Interviewer: The target is dihydroneopterin aldolase from the archaeal TACK group, with this sequence: MPTSCENAAFEAGIKLGALYHQFIGMPININMIDRVKRIIEDSIKNQPYVKDVKVHIKRDEVEKNINIFGYTTLKSRMLTVTVTVIYNDCLAKAIMDYNEELQFSLMKLVEIRRINPR

The starting binder, a minibinder, is: GSSLSGLSAEQESAAVVVIMMSMVAVSPFTPERVRSALEKAEKGLREQGLDSERSLRILRRVAEELEKFGERDFDEVHEELREIFESVFSQ

Predicted complex (target, then binder):
């Protein structure tokens, strides 16, 4: 059976993947950035095991991609996401950010530790 | 970590994050989308020094099981993904 920390890592990966799948491709303009950030955070915070979600949408990347109709679609290079999950007594924190050399988003485990639950 | 020749326990957890995020992001799980995700996941593992023989074997096994879901969406298969994880990563 997976340990609590292996399960925490699993859930962190799942939440980042679900976030990517759910929100990449949605139409967005400059005026929506703060609202979209909060919608994504609120949506993922509702998921099991999630303690916290922080989303940053890179305004300059959005601006560079605006089409002649005044909008773009949310692209992975525009996003930095940090998710914190707790599974039983293990906390895992993972970040998703765009890697310019590889030309796709990378996920990193930033922190994993047992917590003092009681 | 109990293995001197493999990844530490923390590195194993980091590999899990890379594998699961990469593979889940491609729902629905058509063969073409899974193949593309497998390539990106392998590069992500390599970028972080997590591409051990064991982690790559696990990645390929997860990809094989996900292809069986076909056109099913992630929301329909989350519990089945947990069962795959429990089976594959416990070995």
């Amino acid at each position: 059976m997976p340990t609590s920390c292996e399960n925490a890592a699993f859930e962190a990966g799942i939440k980042l993947g679900a976030l990517y799948h759910q929100f990449i491709g949605m139409p967005i303009n400059i005026n929506m950035i703060d609202r979209v950030k909060r919608i994504i955070e609120d949506s993922i915070k509702n998921q099991p095991y999630v303690k916290d979600v922080k989303v940053h949408i890179k305004r300059d990347e959005v601006e560079k991609n605006i089409n002649i109709f005044g909008y773009t679609t949310l692209k992975s290079r525009m996003l930095t996401v940090t998710v914190t999950v707790i599974y039983n007594d293990c906390l895992a924190k993972a970040i998703m950010d765009y890697n310019e050399e590889l030309q796709f988003s990378l996920m990193k485990l930033v922190e994993i530790r047992r917590i003092n639950p009681r | 970590g109990s293995s001197l020749s493999g990844l530490s326990a923390e590195q194993e957890s980091a590999a899990v994050v890379v594998i699961m995020m990469s593979m889940v992001a491609v729902s629905p799980f058509t063969p073409e989308r899974v193949r593309s995700a497998l390539e990106k996941a392998e590069k992500g593992l390599r970028e972080q020094g997590l591409d051990s023989e064991r982690s790559l074997r696990i990645l390929r096994r997860v990809a094989e099981e996900l292809e069986k879901f076909g056109e099913r969406d992630f929301d329909e298969v989350h519990e089945e993904l947990r069962e795959i994880f429990e089976s594959v990563f416990s070995q």

Designer: Every structure and every effect on binding here is computed by a prediction model, not measured.

Interviewer: Does the p.Glu86Lys variant weaken or strengthen the binder's association with the target?

Designer: It is predicted to do neither. Position 86, in the binder's fourth helix, rests against the target's Pro2 as either glutamate or lysine, although binder Arg82 loses its hydrogen bond to target Asn7. Proline has no charged side chain, which may explain why reversing the charge matters so little. The starting design remains the running best.

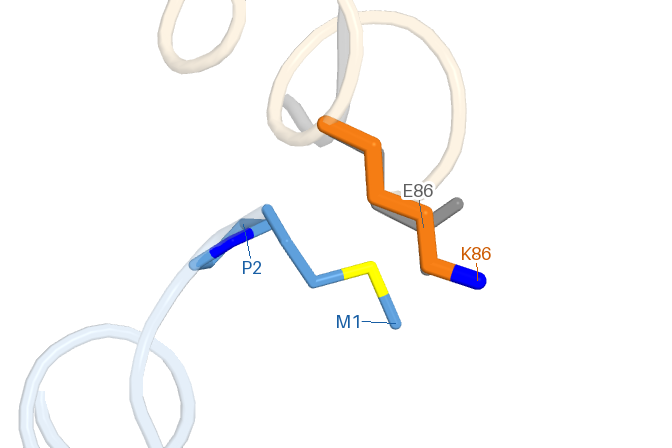
The p.Glu86Lys replacement beside target Met1 and Pro2, with the old side chain gray, the new one orange and target residues blue. The close-ups each come from a single predicted structure, whose polar contacts are dashed; some don't hold up in repeat predictions, and the text doesn't count them.

Interviewer: Can you tell me whether p.Val18Lys + p.Met21Leu damages the interface?

Designer: Yes, predicted binding suffers badly. Both sit in the binder's first helix. Met21 reaches the target's Gly13, Leu16, Gly17, Tyr20, Met96 and Met107, bridging helix and strands, whereas leucine meets only Phe10 and Gly13 as the pose shifts. Val18 grazes target Met107, and lysine instead lies against Leu109. Losing methionine's reach or placing a charge in greasy surroundings could each be responsible. Neither replacement is kept.

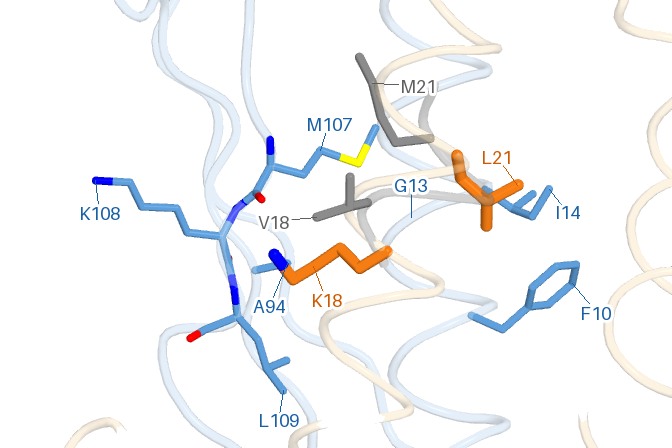
The p.Val18Lys + p.Met21Leu replacements with target Phe10, Gly13, Ile14, Ala94 and Met107 to Leu109.

Interviewer: Is p.Lys43Arg expected to enhance or reduce affinity?

Designer: It is expected to do neither. In the binder's second helix, arginine keeps lysine's contact with target Phe104 and adds a hydrogen bond to the backbone of Leu102. That bond may gain little because water serves a loop's backbone about as well. Lysine stays.

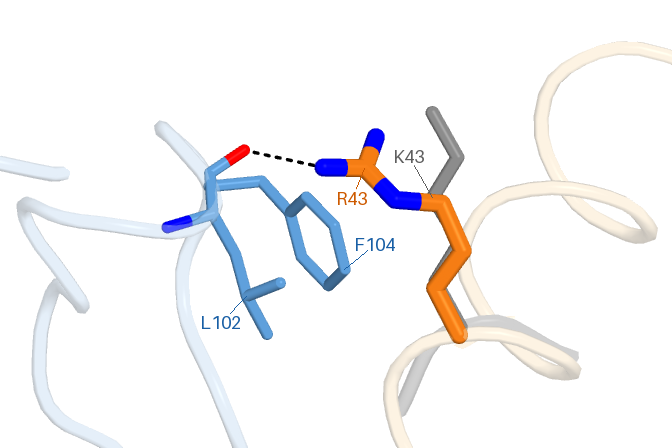
The p.Lys43Arg replacement with target Leu102 and Phe104.

Interviewer: Would you rate p.Met20Arg as positive, negative or null for affinity?

Designer: Null, according to the prediction. Binder Met20 lies against the target helix at Phe10, Gly13 and Ile14, while arginine finds no lasting partner. The pose shifts, and binder Glu10 leaves target Ile112 for Thr3 and Cys5, hydrogen-bonding to Thr3. Those gains may offset the lost packing. The running best is unchanged.

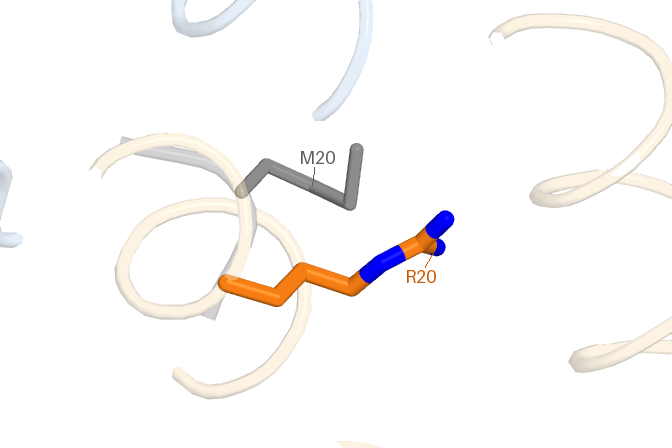
The p.Met20Arg replacement, with the old binder laid onto the new pose and no target residue near enough to draw.

Interviewer: Would you expect p.Lys43Arg + p.Glu86Asn to destabilise the complex?

Designer: No, its predicted stability stays about the same. Binder Arg43 again touches target Phe104 and bonds to the Leu102 backbone, and asparagine takes over glutamate's contact with target Pro2. That contact apparently needs no charge. The pair is not carried forward.

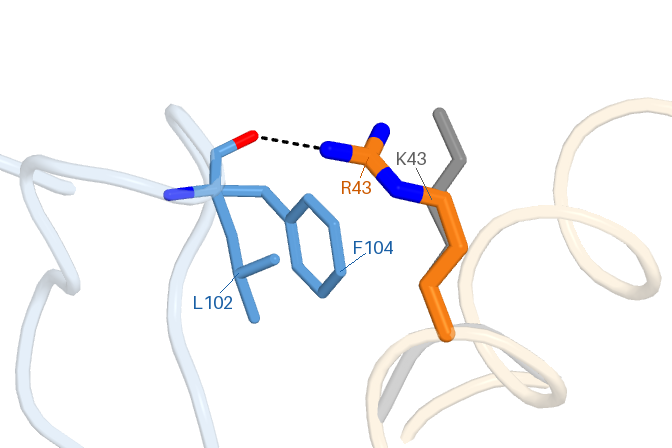
The p.Lys43Arg replacement in this variant, with target Leu102 and Phe104.

Interviewer: In the model, does p.Glu47Arg + p.Glu86Thr tighten or loosen the complex?

Designer: Neither; the modelled complex is about as tight. Glu47, in the binder's second helix, sits near the like-charged target Glu101. Arginine turns that into a salt bridge and keeps touching Leu102, but loses Leu106. Binder Thr86 meets target Met1 as well as Pro2. Salt bridges often pay little once the charges shed their water, which may apply here. The starting design stands.

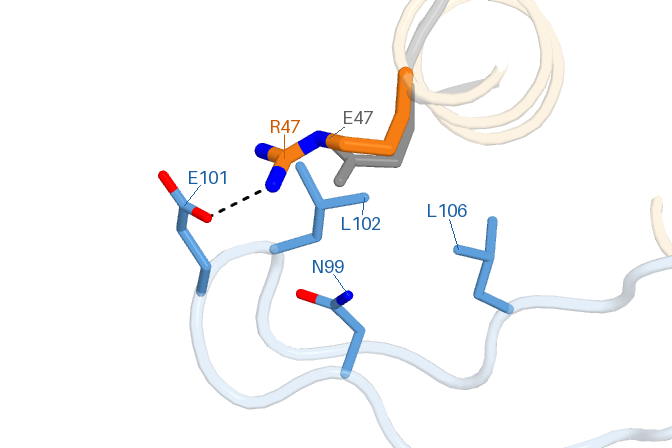
The p.Glu47Arg replacement with target Asn99, Glu101, Leu102 and Leu106.

Interviewer: Does p.Phe74Leu + p.Phe85Trp weaken or strengthen the association?

Designer: Neither, in the prediction. Both are in the binder's fourth helix. Leucine keeps Phe74's contact with target Ala18 but loses Ile14, as does binder His78. Tryptophan covers the same target patch as Phe85: Pro2, Glu6, Asn7 and Phe10. The larger ring seems to fit without finding anything new, and both phenylalanines stay.

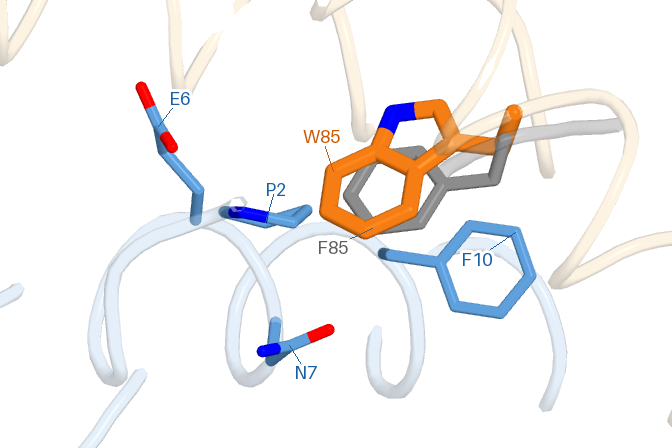
The p.Phe85Trp replacement with target Pro2, Glu6, Asn7 and Phe10.

Interviewer: Does p.Ser13Asp + p.Val17Ala damage the interface?

Designer: No, binding is predicted to hold. In the binder's first helix, Ser13 only skims the target. Aspartate sits more firmly against Cys5, Glu6 and Ile112, but brings its charge close to that of Glu6. Alanine keeps Val17's contact with target Ala9, while binder Val16 loses Ala9 and binder Met21 loses Tyr20. Gains and losses may cancel, and nothing is kept.

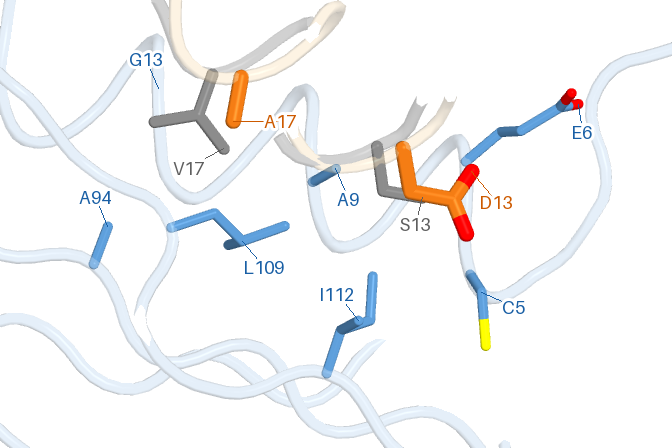
The p.Ser13Asp + p.Val17Ala replacements with target Cys5, Glu6, Ala9, Gly13, Ala94, Leu109 and Ile112.

Interviewer: Should p.Ser13Asp + p.Glu86Ala enhance or reduce affinity?

Designer: Neither is expected. Binder Asp13 now touches target Glu6, Ala9 and Ile112, still with like charges close together. Even alanine at binder position 86 reaches target Pro2, suggesting that this site asks little of its side chain. The starting design is still the running best.

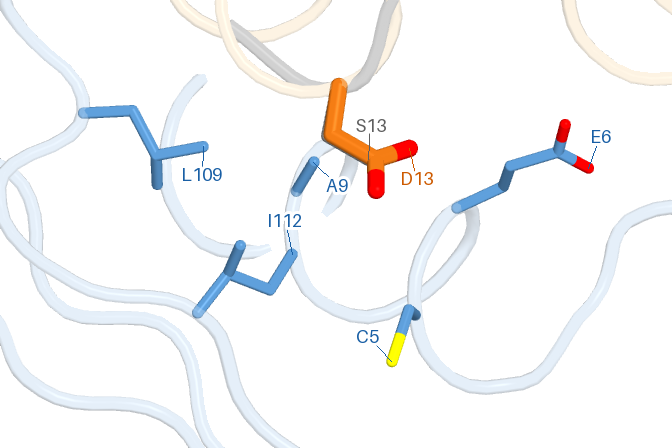
The p.Ser13Asp replacement with target Cys5, Glu6, Ala9, Leu109 and Ile112.

Interviewer: How do you rate p.Gln48Glu + p.Arg82Tyr for affinity: positive, negative or null?

Designer: Strongly positive in the prediction, and it becomes the running best. In the binder's second helix, Gln48 touches target Lys108 and hydrogen-bonds to the Met107 backbone; glutamate trades that bond for a salt bridge with Lys108. In the fourth helix, Arg82 bonds to target Asn7 and pairs with Glu11; tyrosine gives up Asn7 but lies against Phe10 and Glu11, hydrogen-bonding to the latter. Charge matching and a ring that combines packing with a hydroxyl are both plausible causes, and this variant cannot separate them.

Interviewer: Does the binder sit as before?

Designer: No, it shifts, and its Glu10 moves from target Ile112 to Thr3 and Cys5. That also happens with p.Met20Arg, without predicted benefit, so that move alone is unlikely to explain the gain.

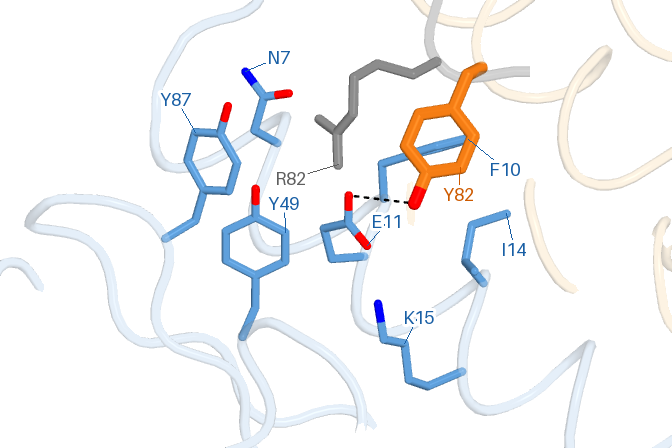
The p.Arg82Tyr replacement with target residues including Asn7, Phe10, Glu11, Ile14 and Lys15.

Interviewer: Would p.Val18Leu + p.Phe74Leu destabilise the complex?

Designer: Yes, the model has it greatly destabilised. In the running best, binder Val18 nestles among target Ala9, Ala94, Met107, Lys108 and Leu109. Leucine merely brushes Leu106 and Met107, and the pose shifts again. Binder Leu74 keeps target Ala18 but loses Gly17 and His21. Since Leu74 was tolerated earlier, albeit in another pose and pairing, I suspect that position 18 lacks room for a longer side chain. The pair is dropped.

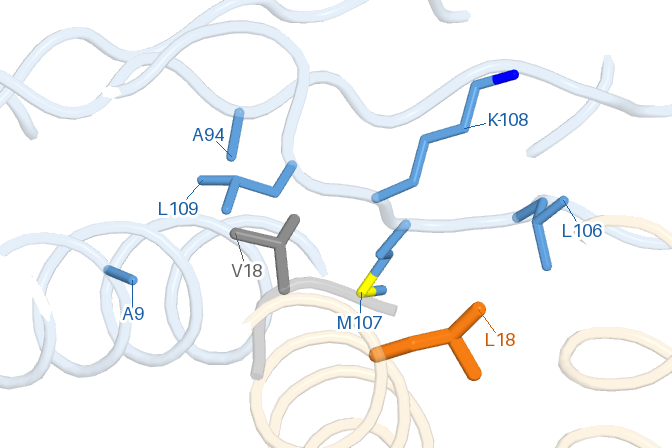
The p.Val18Leu replacement with target Ala9, Ala94 and Leu106 to Leu109.

Interviewer: Does p.Ala25Val + p.Phe74Pro tighten or loosen the modelled complex?

Designer: Neither; it is predicted to be much the same. Ala25, late in the binder's first helix, hardly reaches the target, while valine meets Tyr20 and Phe104. Proline at binder position 74 retains only target His21. A gain at one site could mask a loss at the other, or both could be minor. The running best stands.

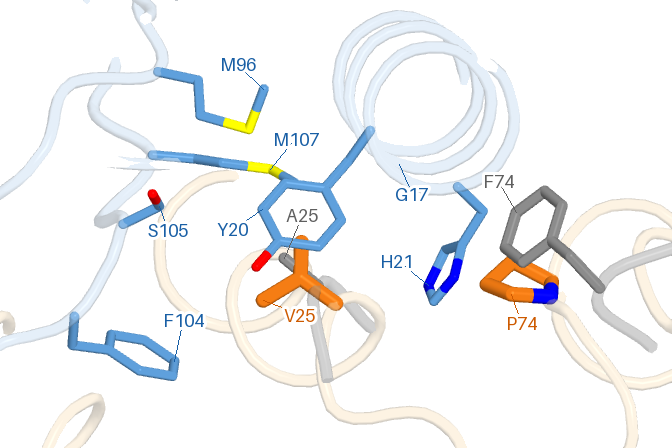
The p.Ala25Val + p.Phe74Pro replacements with target residues including Gly17, Tyr20, His21 and Phe104.

Interviewer: Does p.Ala14Ile + p.Ser22Trp weaken or strengthen the association?

Designer: It weakens the predicted association sharply. Ser22, in the binder's first helix, fits against target Phe104, Leu106 and Met107 and hydrogen-bonds to the Met107 backbone. Tryptophan loses Met107 and that bond. At binder position 14, isoleucine adds target Glu6 and Ile112 to alanine's Cys5, but binder Glu10 loses Cys5 and Gln11 loses Ile112. Either bulky side chain may crowd a close-fitting face, so both are discarded.

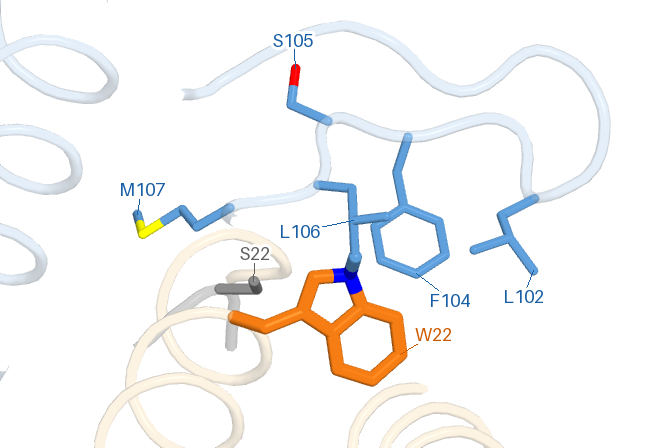
The p.Ser22Trp replacement with target Leu102 and Phe104 to Met107.

Interviewer: Can you tell me whether p.Phe85Pro + p.Phe89Ala damages the interface?

Designer: Yes, binding is predicted to suffer. These rings in the binder's fourth helix cover the start of the target chain. Pro85 keeps Phe10 but loses Pro2, Glu6 and Asn7, and both Ala89 and binder Glu86 come away from Pro2. A new hydrogen bond from binder Tyr82 to target Lys15 does not make up for it. Lost aromatic packing is a likely cause, though proline may also disturb the helix. The rings stay.

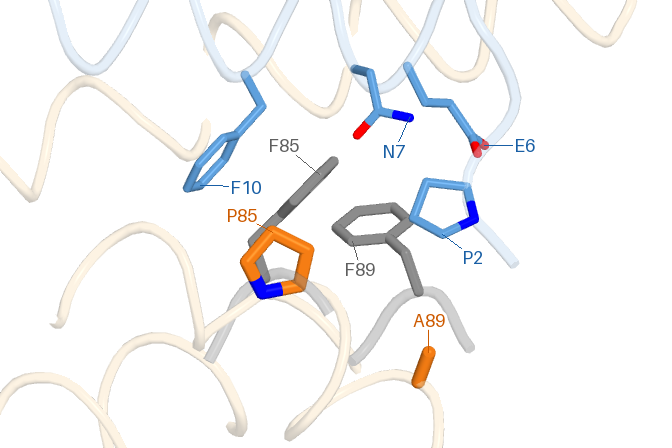
The p.Phe85Pro + p.Phe89Ala replacements with target Pro2, Glu6, Asn7 and Phe10.

Interviewer: Is p.Ala25Phe expected to enhance or reduce affinity?

Designer: It is expected to enhance it, and this becomes the running best. Where alanine falls short, the binder's new ring reaches target Tyr20, Met96, Phe104, Ser105 and Met107. Binder Met21 also gains target Met107, and binder Glu47 forms a salt bridge with target Lys108. This lone replacement earns the credit, probably by filling a largely hydrophobic space between helix and strands that valine only partly reaches.

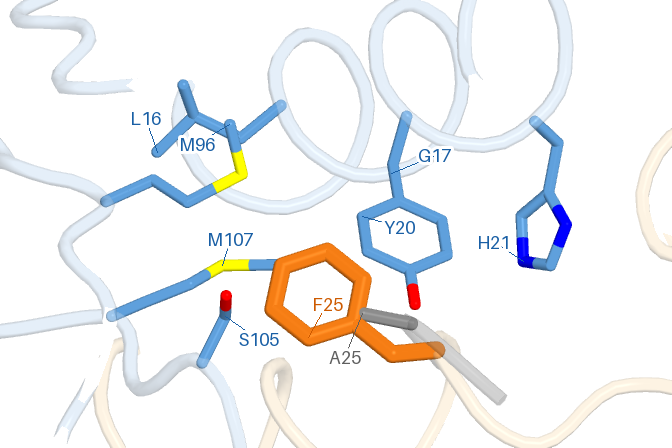
The p.Ala25Phe replacement with target residues including Tyr20, Met96, Ser105 and Met107.

Interviewer: Would you rate p.Glu47Ser as positive, negative or null?

Designer: Most likely null for predicted affinity. Binder Glu47 hydrogen-bonds to target Asn99 and pairs with Lys108, but remains near Glu101. Serine only grazes Lys108, removing attraction and repulsion together, which may balance. Glutamate stays.

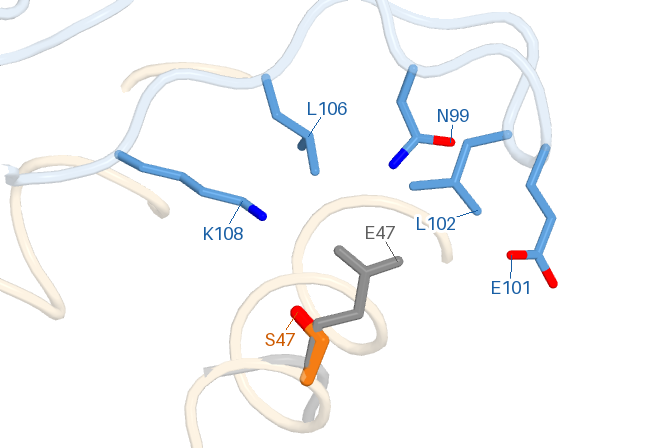
The p.Glu47Ser replacement with target Asn99, Glu101, Leu102, Leu106 and Lys108.

Interviewer: Which design is best overall?

Designer: The one carrying p.Ala25Phe + p.Gln48Glu + p.Arg82Tyr, which is predicted to bind far better than the start, with a confidently modelled interface. Its sequence is: GSSLSGLSAEQESAAVVVIMMSMVFVSPFTPERVRSALEKAEKGLREEGLDSERSLRILRRVAEELEKFGERDFDEVHEELYEIFESVFSQ

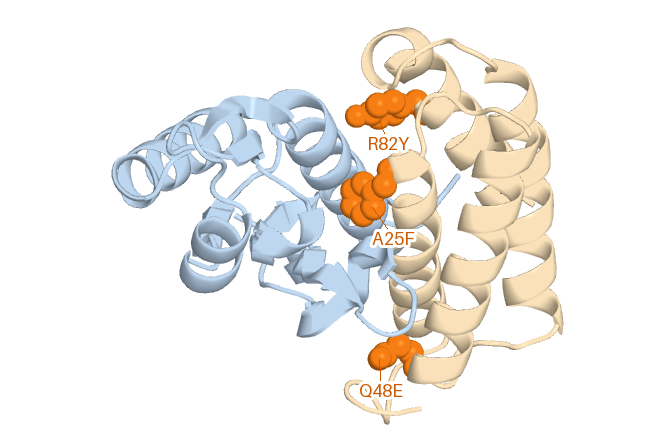
The final complex, with the target pale blue, the binder pale orange and side chains that differ from the start as orange spheres.

Interviewer: What does this target want from a binder?

Designer: The predictions favor a first helix fitted closely between the target's helix and strands: compact Val18, flexible Met21, small Ala14 and Ser22, and a large ring at 25 against target Tyr20, Met96 and Met107. They favor binder Glu48 facing target Lys108 together with binder Tyr82 on target Phe10 and Glu11, and aromatic cover from binder positions 85 and 89 around target Pro2.

Binder positions 13, 20, 43, 47, 74 and 86 look more forgiving, and an added hydrogen bond or salt bridge there brings no clear predicted gain. The changes to avoid, bearing in mind that each comes from a paired variant, are lengthening or charging position 18, shortening Met21, adding bulk at 14 and 22, and removing the rings at 85 and 89.